Recognition of a tyrosine recombinase domain by a helical minibinder

The target is a tyrosine recombinase domain-containing protein from Moraxellaceae. Its site combines helical surface with neighboring loops, and the binder, a 68-residue miniprotein, meets it with two helices.

Target sequence: MARLDISEFPAFVERMDRYHGNLIIRSALQLMTLTFVRTAELRMMEWNEIDYENHLLRIPAHKMKMAMPHIVPLSKQALEILEKIQPITGIKQYVFYNYSTAKPISSNALLCAIRTMGYNGKMTGHGFRGLASTTLHEQGYMHDAIEIQLAHRVGNAVSQAYNHAQHLDYRIKMMQEWSDFIDGLRK

Starting binder sequence: MEKTEKEKKLERLWEEIESNRQHAILYAEELKKYPENSEEGKELKDDLVGALILFGIYSKLYEKAKKE

Predicted starting complex, target first:
């Protein structure tokens, strides 16, 4: 599976921040690193799914691979990215709106950006998730919280129906600390 | 010398104008890799047109900001 070693991640973050692409594509890449949601979930994000009072992205079940709702805590850094996009697409359905189609940006647009950064074959959307999982486990975060945040099934059939809400306070802190960790790589 | 708020705004807008121009070029180049009427080709054409629309939006905002 194509992904970077953690030692290579600082260079990737620097390249992403310097990416000459437009605000929408650059913001999508940045948010992908901060939330590590699946690429389809990222592209299909809607403004009405953002709970600004609780700082959460609430993804409905029909958009998820597992067909269960998913809650993504939004760090301060993630909210700042969304604030930058809001003047451009905030009146539209999709956060990462394509003005030509009235649909989300394409997966090809994201792949083109990764290739332009020089990471073709070295990083993928799935690669972000693998890197984040490994890093958070090595940093000592709770396994079940990481798995729930990756929208993986945890526990029996009964508990799986409520996975999205489990460990939420823990995951809020974890996602903020993840975003702070990413900021530390830029220093 | 520290830049004024107007100068900072114009720089940000100019960067977005240039970025969307570069995306249009990138997508036009990527189109060469795919058969006519392929799904990938259709998506790239839509991405190209989307970049051109944003180029126009930012160009209008830039001209408006110059008058402020």
């Amino acid at each position: 599976m194509a992904r970077l070693d953690i030692s290579e991640f600082p260079a990737f973050v620097e390249r992403m921040d310097r990416y000459h692409g437009n605000l929408i594509i650059r913001s999508a890449l940045q948010l992908m690193t901060l939330t590590f949601v699946r690429t389809a979930e990222l592209r299909m994000m809607e403004w009405n799914e953002i709970d600004y009072e609780n700082h959460l992205l609430r993804i409905p079940a029909h958009k998820m691979k597992m067909a269960m709702p998913h809650i993504v805590p939004l760090s301060k850094q993630a909210l700042e990215i969304l604030e930058k996009i809001q003047p451009i697409t905030g009146i539209k359905q999709y956060v990462f709106y394509n003005y030509s189609t009235a649909k989300p940006i394409s997966s090809n647009a994201l792949l083109c950006a990764i290739r332009t950064m020089g990471y073709n074959g070295k990083m993928t959307g799935h690669g972000f998730r693998g890197l984040a999982s490994t890093t958070l486990h090595e940093q000592g975060y709770m396994h079940d919280a990481i798995e729930i945040q990756l929208a993986h099934r945890v526990g029996n059939a009964v508990s799986q129906a409520y996975n999205h809400a489990q460990h939420l306070d823990y995951r809020i802190k974890m996602m903020q600390e993840w975003s702070d960790f990413i900021d530390g790589l830029r220093k | 010398m520290e830049k004024t708020e107007k100068e900072k705004k114009l720089e940000r807008l100019w960067e977005e104008i240039e970025s969307n121009r570069q995306h249009a070029i990138l997508y036009a180049e990527e189109l060469k890799k795919y058969p006519e009427n392929s799904e990938e080709g259709k998506e790239l054409k839509d991405d190209l047109v989307g970049a051109l629309i944003l180029f126009g939006i930012y160009s209008k905002l830039y001209e408006k900001a110059k008058k402020e």

All structures and binding effects described here are computed rather than measured. Each trial makes one mutation in the incumbent, the best design so far, which is replaced only when a variant improves on it.

As long as Asp46→Ser is included, the binder is predicted to underperform the starting design. Asp46, in the second helix, rests against target Thr101. The serine variant has no reliable docked structure, so any role for the lost bulk or charge remains conjecture.

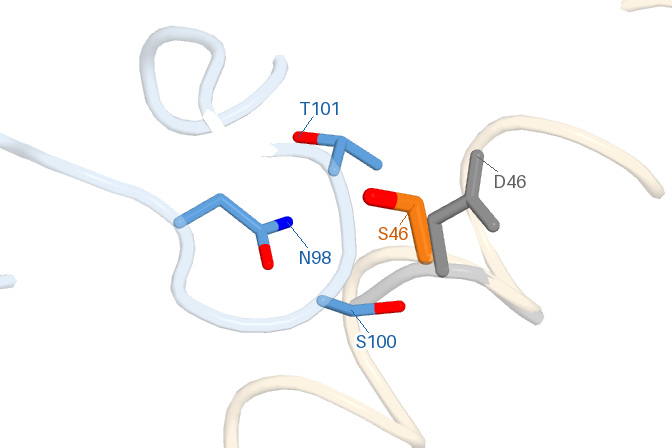
Asp46→Ser overlaid on the earlier pose near target Asn98, Ser100 and Thr101, with the old side chain gray, the new one orange and target residues blue. Each close-up shows one of several predicted models, with close polar atoms joined by dashes; a bond that most other predictions lack is treated as absent in the text.

Grafting Tyr34→Phe onto the incumbent improves its predicted grip, and the mutation is kept. This loop tyrosine only grazes target Asn108, and phenylalanine makes no lasting contact with the target. The contacts do not explain why removing the hydroxyl helps.

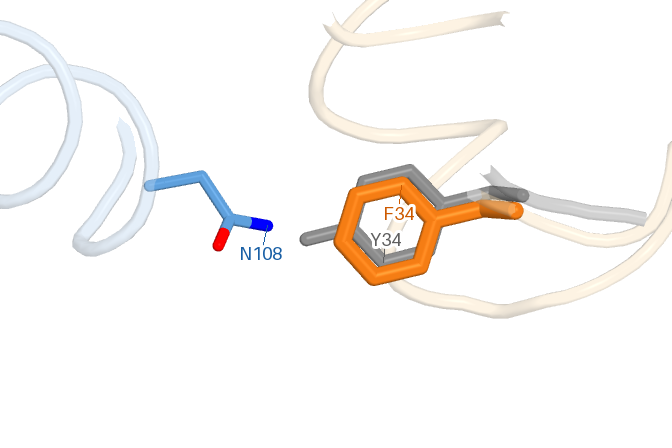
Tyr34→Phe near target Asn108.

Against the target, the Glu16→Val variant is predicted to perform far worse than the incumbent. From the first helix, Glu16 lies against target Leu23, hydrogen-bonds to its backbone and forms a salt bridge with target Arg26. Valine can make neither polar interaction, which may be why no convincing pose emerges.

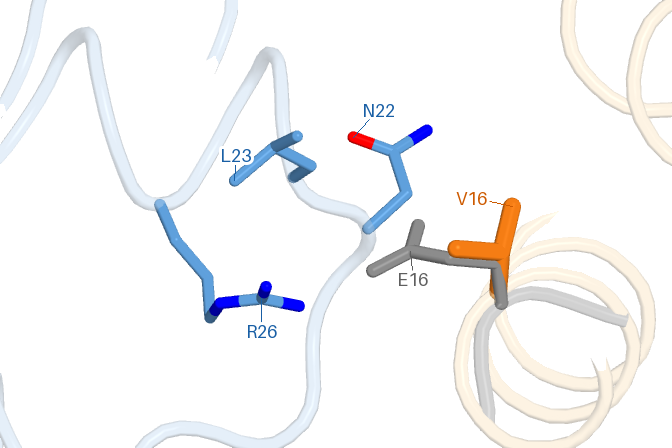
Glu16→Val overlaid on the earlier pose near target Asn22, Leu23 and Arg26.

With Tyr27→Phe included, the binder is expected to underperform the incumbent. The tyrosine, in the first helix, covers target Ala109 and Cys112. Phenylalanine preserves the ring, yet its binding pose is uncertain, and the contacts offer no clear cause.

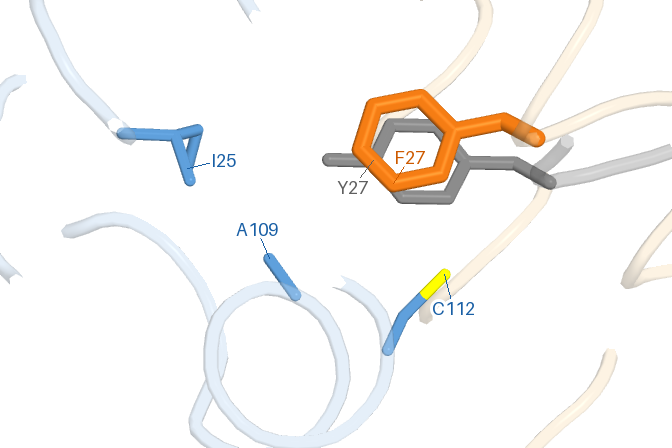
Tyr27→Phe near target Ile25, Ala109 and Cys112.

Introducing Asp47→Glu loosens the modelled grip. Asp47, in the second helix, hydrogen-bonds to target Ser106. Glutamate carries the same charge one carbon farther out, but the variant cannot be placed with confidence, leaving the reason open.

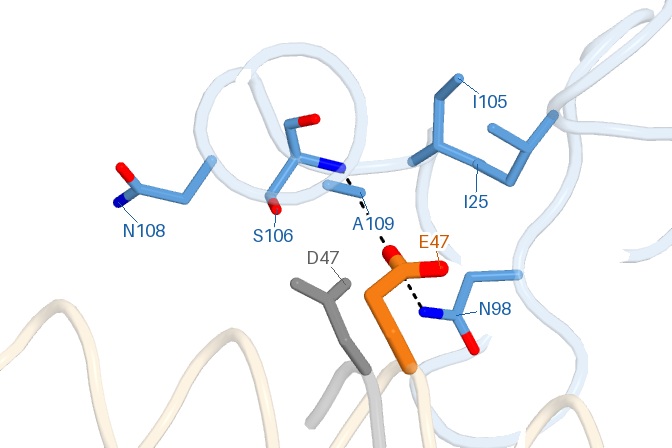
Asp47→Glu near target Asn98, Ile105, Ser106 and Ala109.

The His23→Thr variant is predicted to perform far better, and becomes the incumbent. In the first helix, histidine hydrogen-bonds to target Tyr19 and the backbone of Asn22 while touching Gly21 and Ile25. Threonine keeps only the backbone bond, and binder Ser19 also loses its contacts. However, the backbone of binder Asp46 gains a hydrogen bond to target Asn98, and binder Asp47 gains one to the backbone of target Ser106. Replacing the rigid ring may let the second helix seat better.

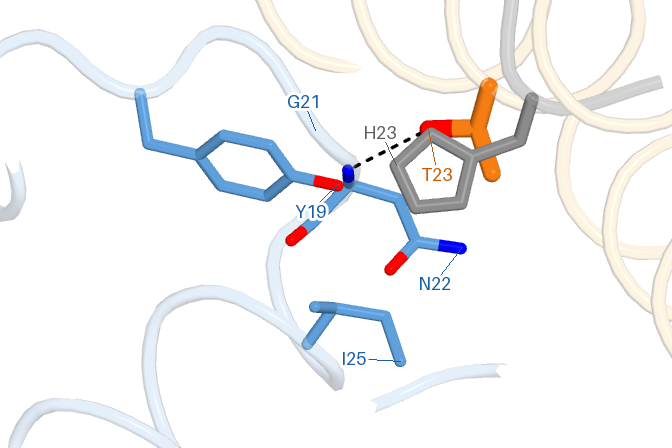
His23→Thr near target Tyr19, Gly21, Asn22 and Ile25.

So long as it carries Glu16→Asp, the binder is expected to fall short of the incumbent. The shorter acid loses the bonds to target Leu23 and Arg26 and finds no stable partner. New contacts elsewhere, with target Asn108 and Cys112, do not compensate. Together with the valine result, this suggests that the position needs reach as well as charge in these designs.

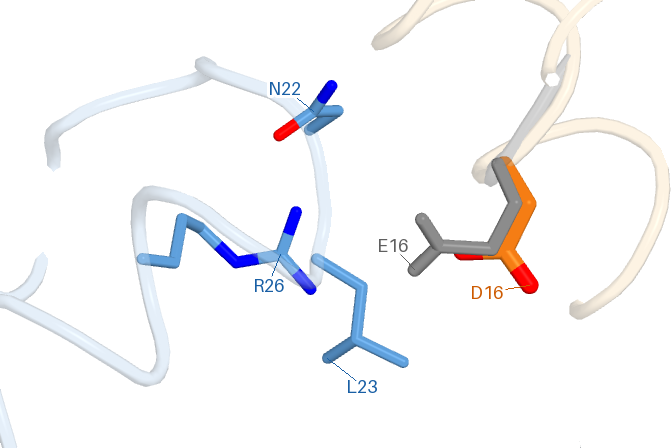
Glu16→Asp near target Asn22, Leu23 and Arg26.

Grafting Thr23→Gln onto the incumbent improves the predicted grip, and glutamine is carried forward. It keeps the bond to the backbone of target Asn22, restores the one to Tyr19, and fits against Gly21, Asn22 and Ile25. Binder Leu26 gains contact with target Tyr19 and Thr116, although binder Glu16 gives up its polar bonds and binder Tyr58 eases away from target Ile88. A flexible amide plausibly supplies histidine's reach without the constraints of its ring.

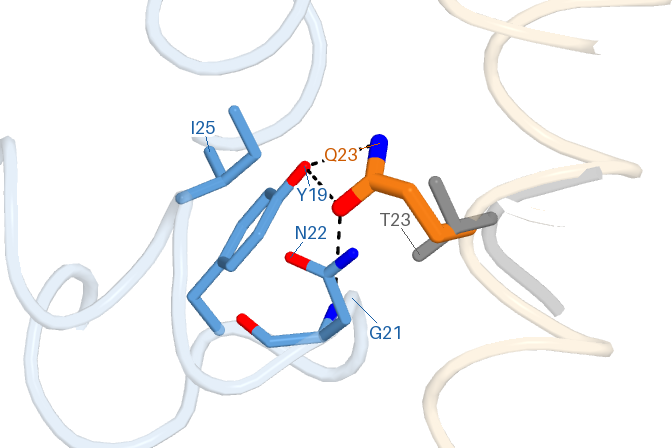
Thr23→Gln near target Tyr19, Gly21, Asn22 and Ile25.

The Tyr58→Phe variant is computed to perform on par with the incumbent, so tyrosine stays. At this second-helix position, tyrosine now only brushes target Ile88, whereas phenylalanine settles against it. The nonpolar pairing is reasonable, but apparently too peripheral to matter.

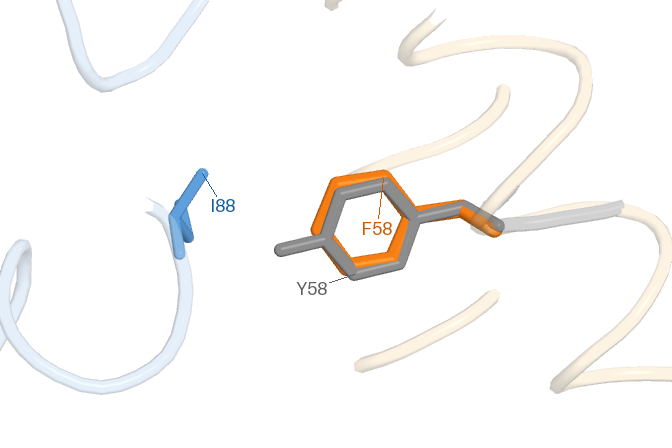
Tyr58→Phe near target Ile88.

With Leu44→Phe included, the binder is predicted to underperform the incumbent. Leucine, in the second helix, lies against target Asn108, and phenylalanine also reaches Cys112. Binder Glu16 recovers its polar bonds, but binder Gln23 leaves target Ile25 and binder Leu26 leaves target Tyr19 and Thr116. The larger ring seems to shift the binder away from more useful packing.

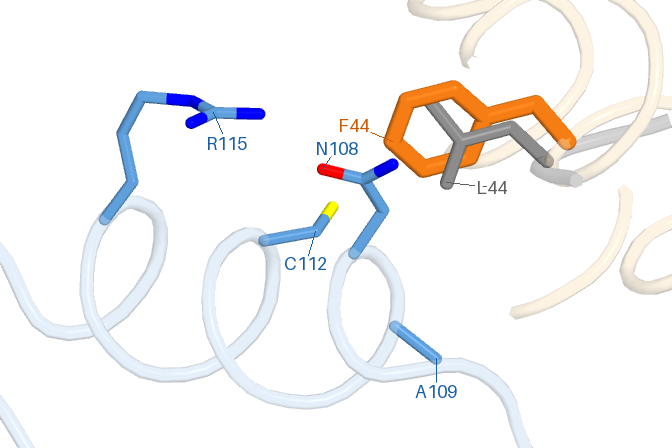
Leu44→Phe near target Asn108, Ala109, Cys112 and Arg115.

Introducing Val49→Gly leaves the modelled grip essentially unchanged, and valine is retained. Valine, in the second helix, leans on target Ser100, which glycine scarcely reaches. Binder Asp47 also loses its bond to target Asn98. Neither contact appears essential.

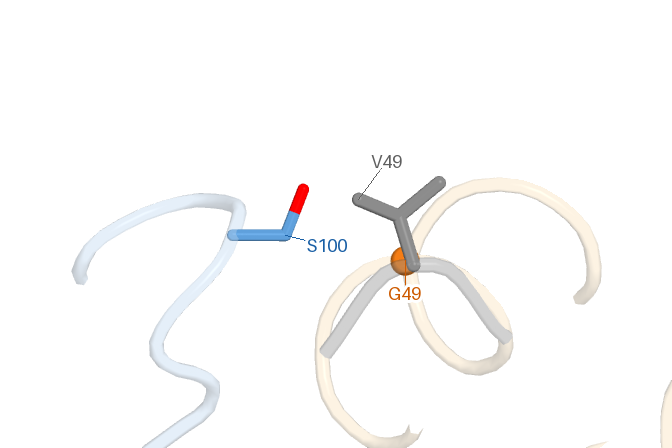
Val49→Gly near target Ser100.

Tried again, now alongside Gln23, the Tyr27→Phe variant is predicted to perform on par with the incumbent and is not adopted. The ring still covers target Ala109 and Cys112 and adds Ile25, while binder Gln23 gains packing against target Tyr19. The earlier penalty thus seems to depend on the rest of the binder.

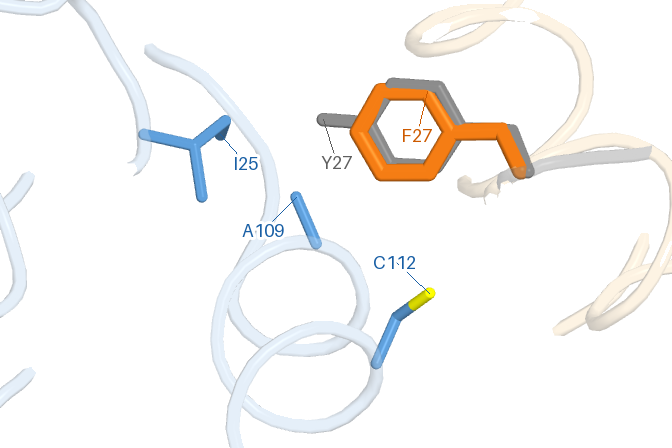
Tyr27→Phe near target Ile25, Ala109 and Cys112.

With Asp47→Glu included in this newer background, the binder is expected to track the incumbent closely, so aspartate remains. Glutamate preserves the hydrogen bonds to target Asn98 and Ser106 and the contact with Ala109. It also touches target Ile105, while binder Asp46 loses its backbone bond to target Asn98. A better-seated interface may tolerate extra length that the earlier one did not.

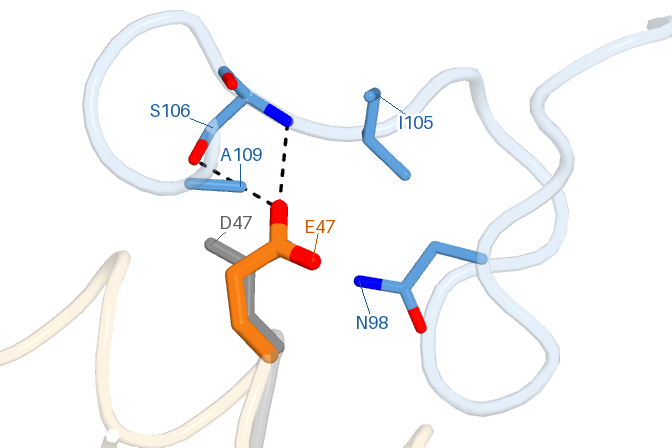
Asp47→Glu near target Asn98, Ile105, Ser106 and Ala109.

Grafting Asn20→Leu onto the incumbent greatly loosens its predicted grip. Asn20, in the first helix, hydrogen-bonds to target Asn22. Leucine is similar in size but has no polar group to offer, a likely reason that the variant lacks a dependable pose.

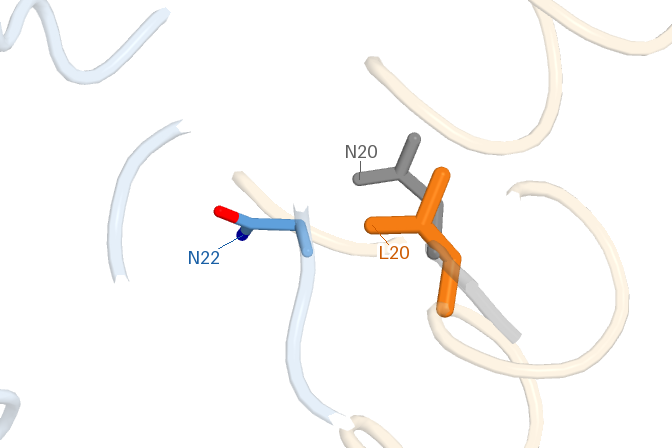
Asn20→Leu near target Asn22.

The Asn20→Glu variant is predicted to perform worse than the incumbent. Glutamate still hydrogen-bonds to target Asn22 and also presses against it. Its milder penalty compared with leucine suggests that polarity matters, while its added length or charge may suit the spot less well than a compact amide.

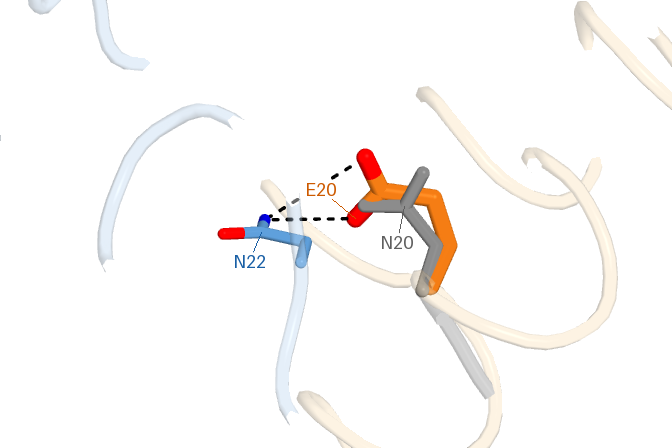
Asn20→Glu near target Asn22.

As long as Lys33→Leu is included, the binder is expected to track the incumbent closely, and lysine stays. This first-helix lysine has only glancing contact with target Arg115. Leucine removes the like charge and lies along the arginine, but any repulsion was probably small already.

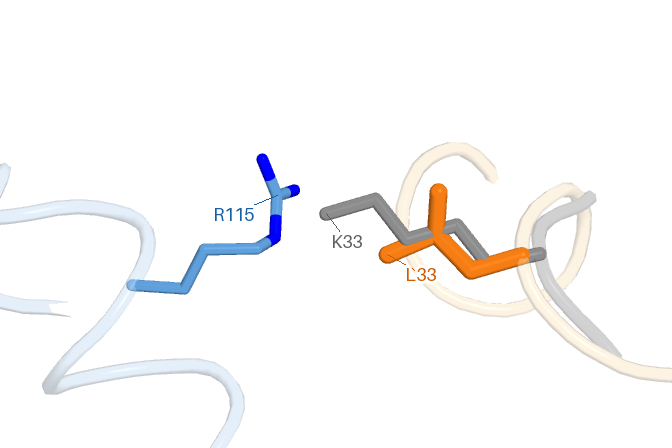
Lys33→Leu near target Arg115.

The best design carries Tyr34→Phe and His23→Gln, the latter reached by way of threonine. It is predicted to bind far better than the starting design, with a confidently modelled interface.

Final binder sequence: MEKTEKEKKLERLWEEIESNRQQAILYAEELKKFPENSEEGKELKDDLVGALILFGIYSKLYEKAKKE

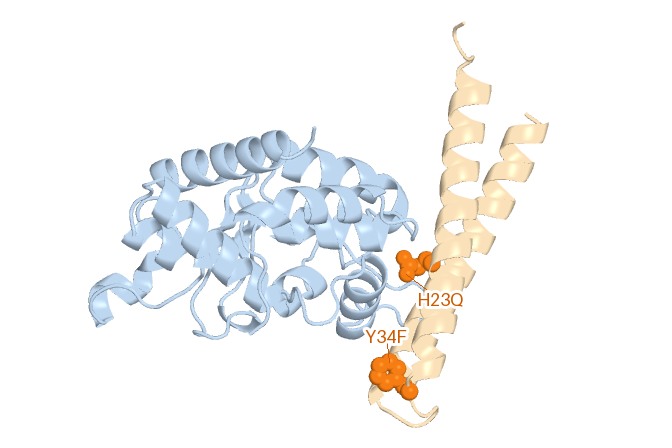
The final complex, with the target pale blue, the binder pale orange and the side chains changed from the start shown as orange spheres.

The predictions favor polar side chains that fit the target loop from Tyr19 to Asn22. Binder position 23 does best with glutamine, then threonine, then histidine, and position 20 prefers asparagine. Nearby, binder Leu26 packs against target Tyr19, His20 and Thr116, an aromatic ring at binder position 27 covers target Ala109 and Cys112, and binder Glu30 pairs with target Arg115.

On the binder's second helix, the predictions favor aspartate at 46 and 47, facing target Asn98, Thr101 and Ser106, and leucine at 44 beside target Asn108. Binder Ile53, Leu54 and Ile57 gather around target Tyr99, though their importance is untested. Phenylalanine is preferred to tyrosine at binder position 34 for reasons the contacts leave unclear, and positions 33, 49 and 58 tolerate the changes tried.

The binder changes to avoid are leucine or glutamate at 20, a bulky ring at 44, serine at 46, and valine or aspartate at 16, although the last two positions were tested only in earlier designs. Phenylalanine at 27 and glutamate at 47 are neutral at best, and additional contacts alone do not ensure better predicted binding.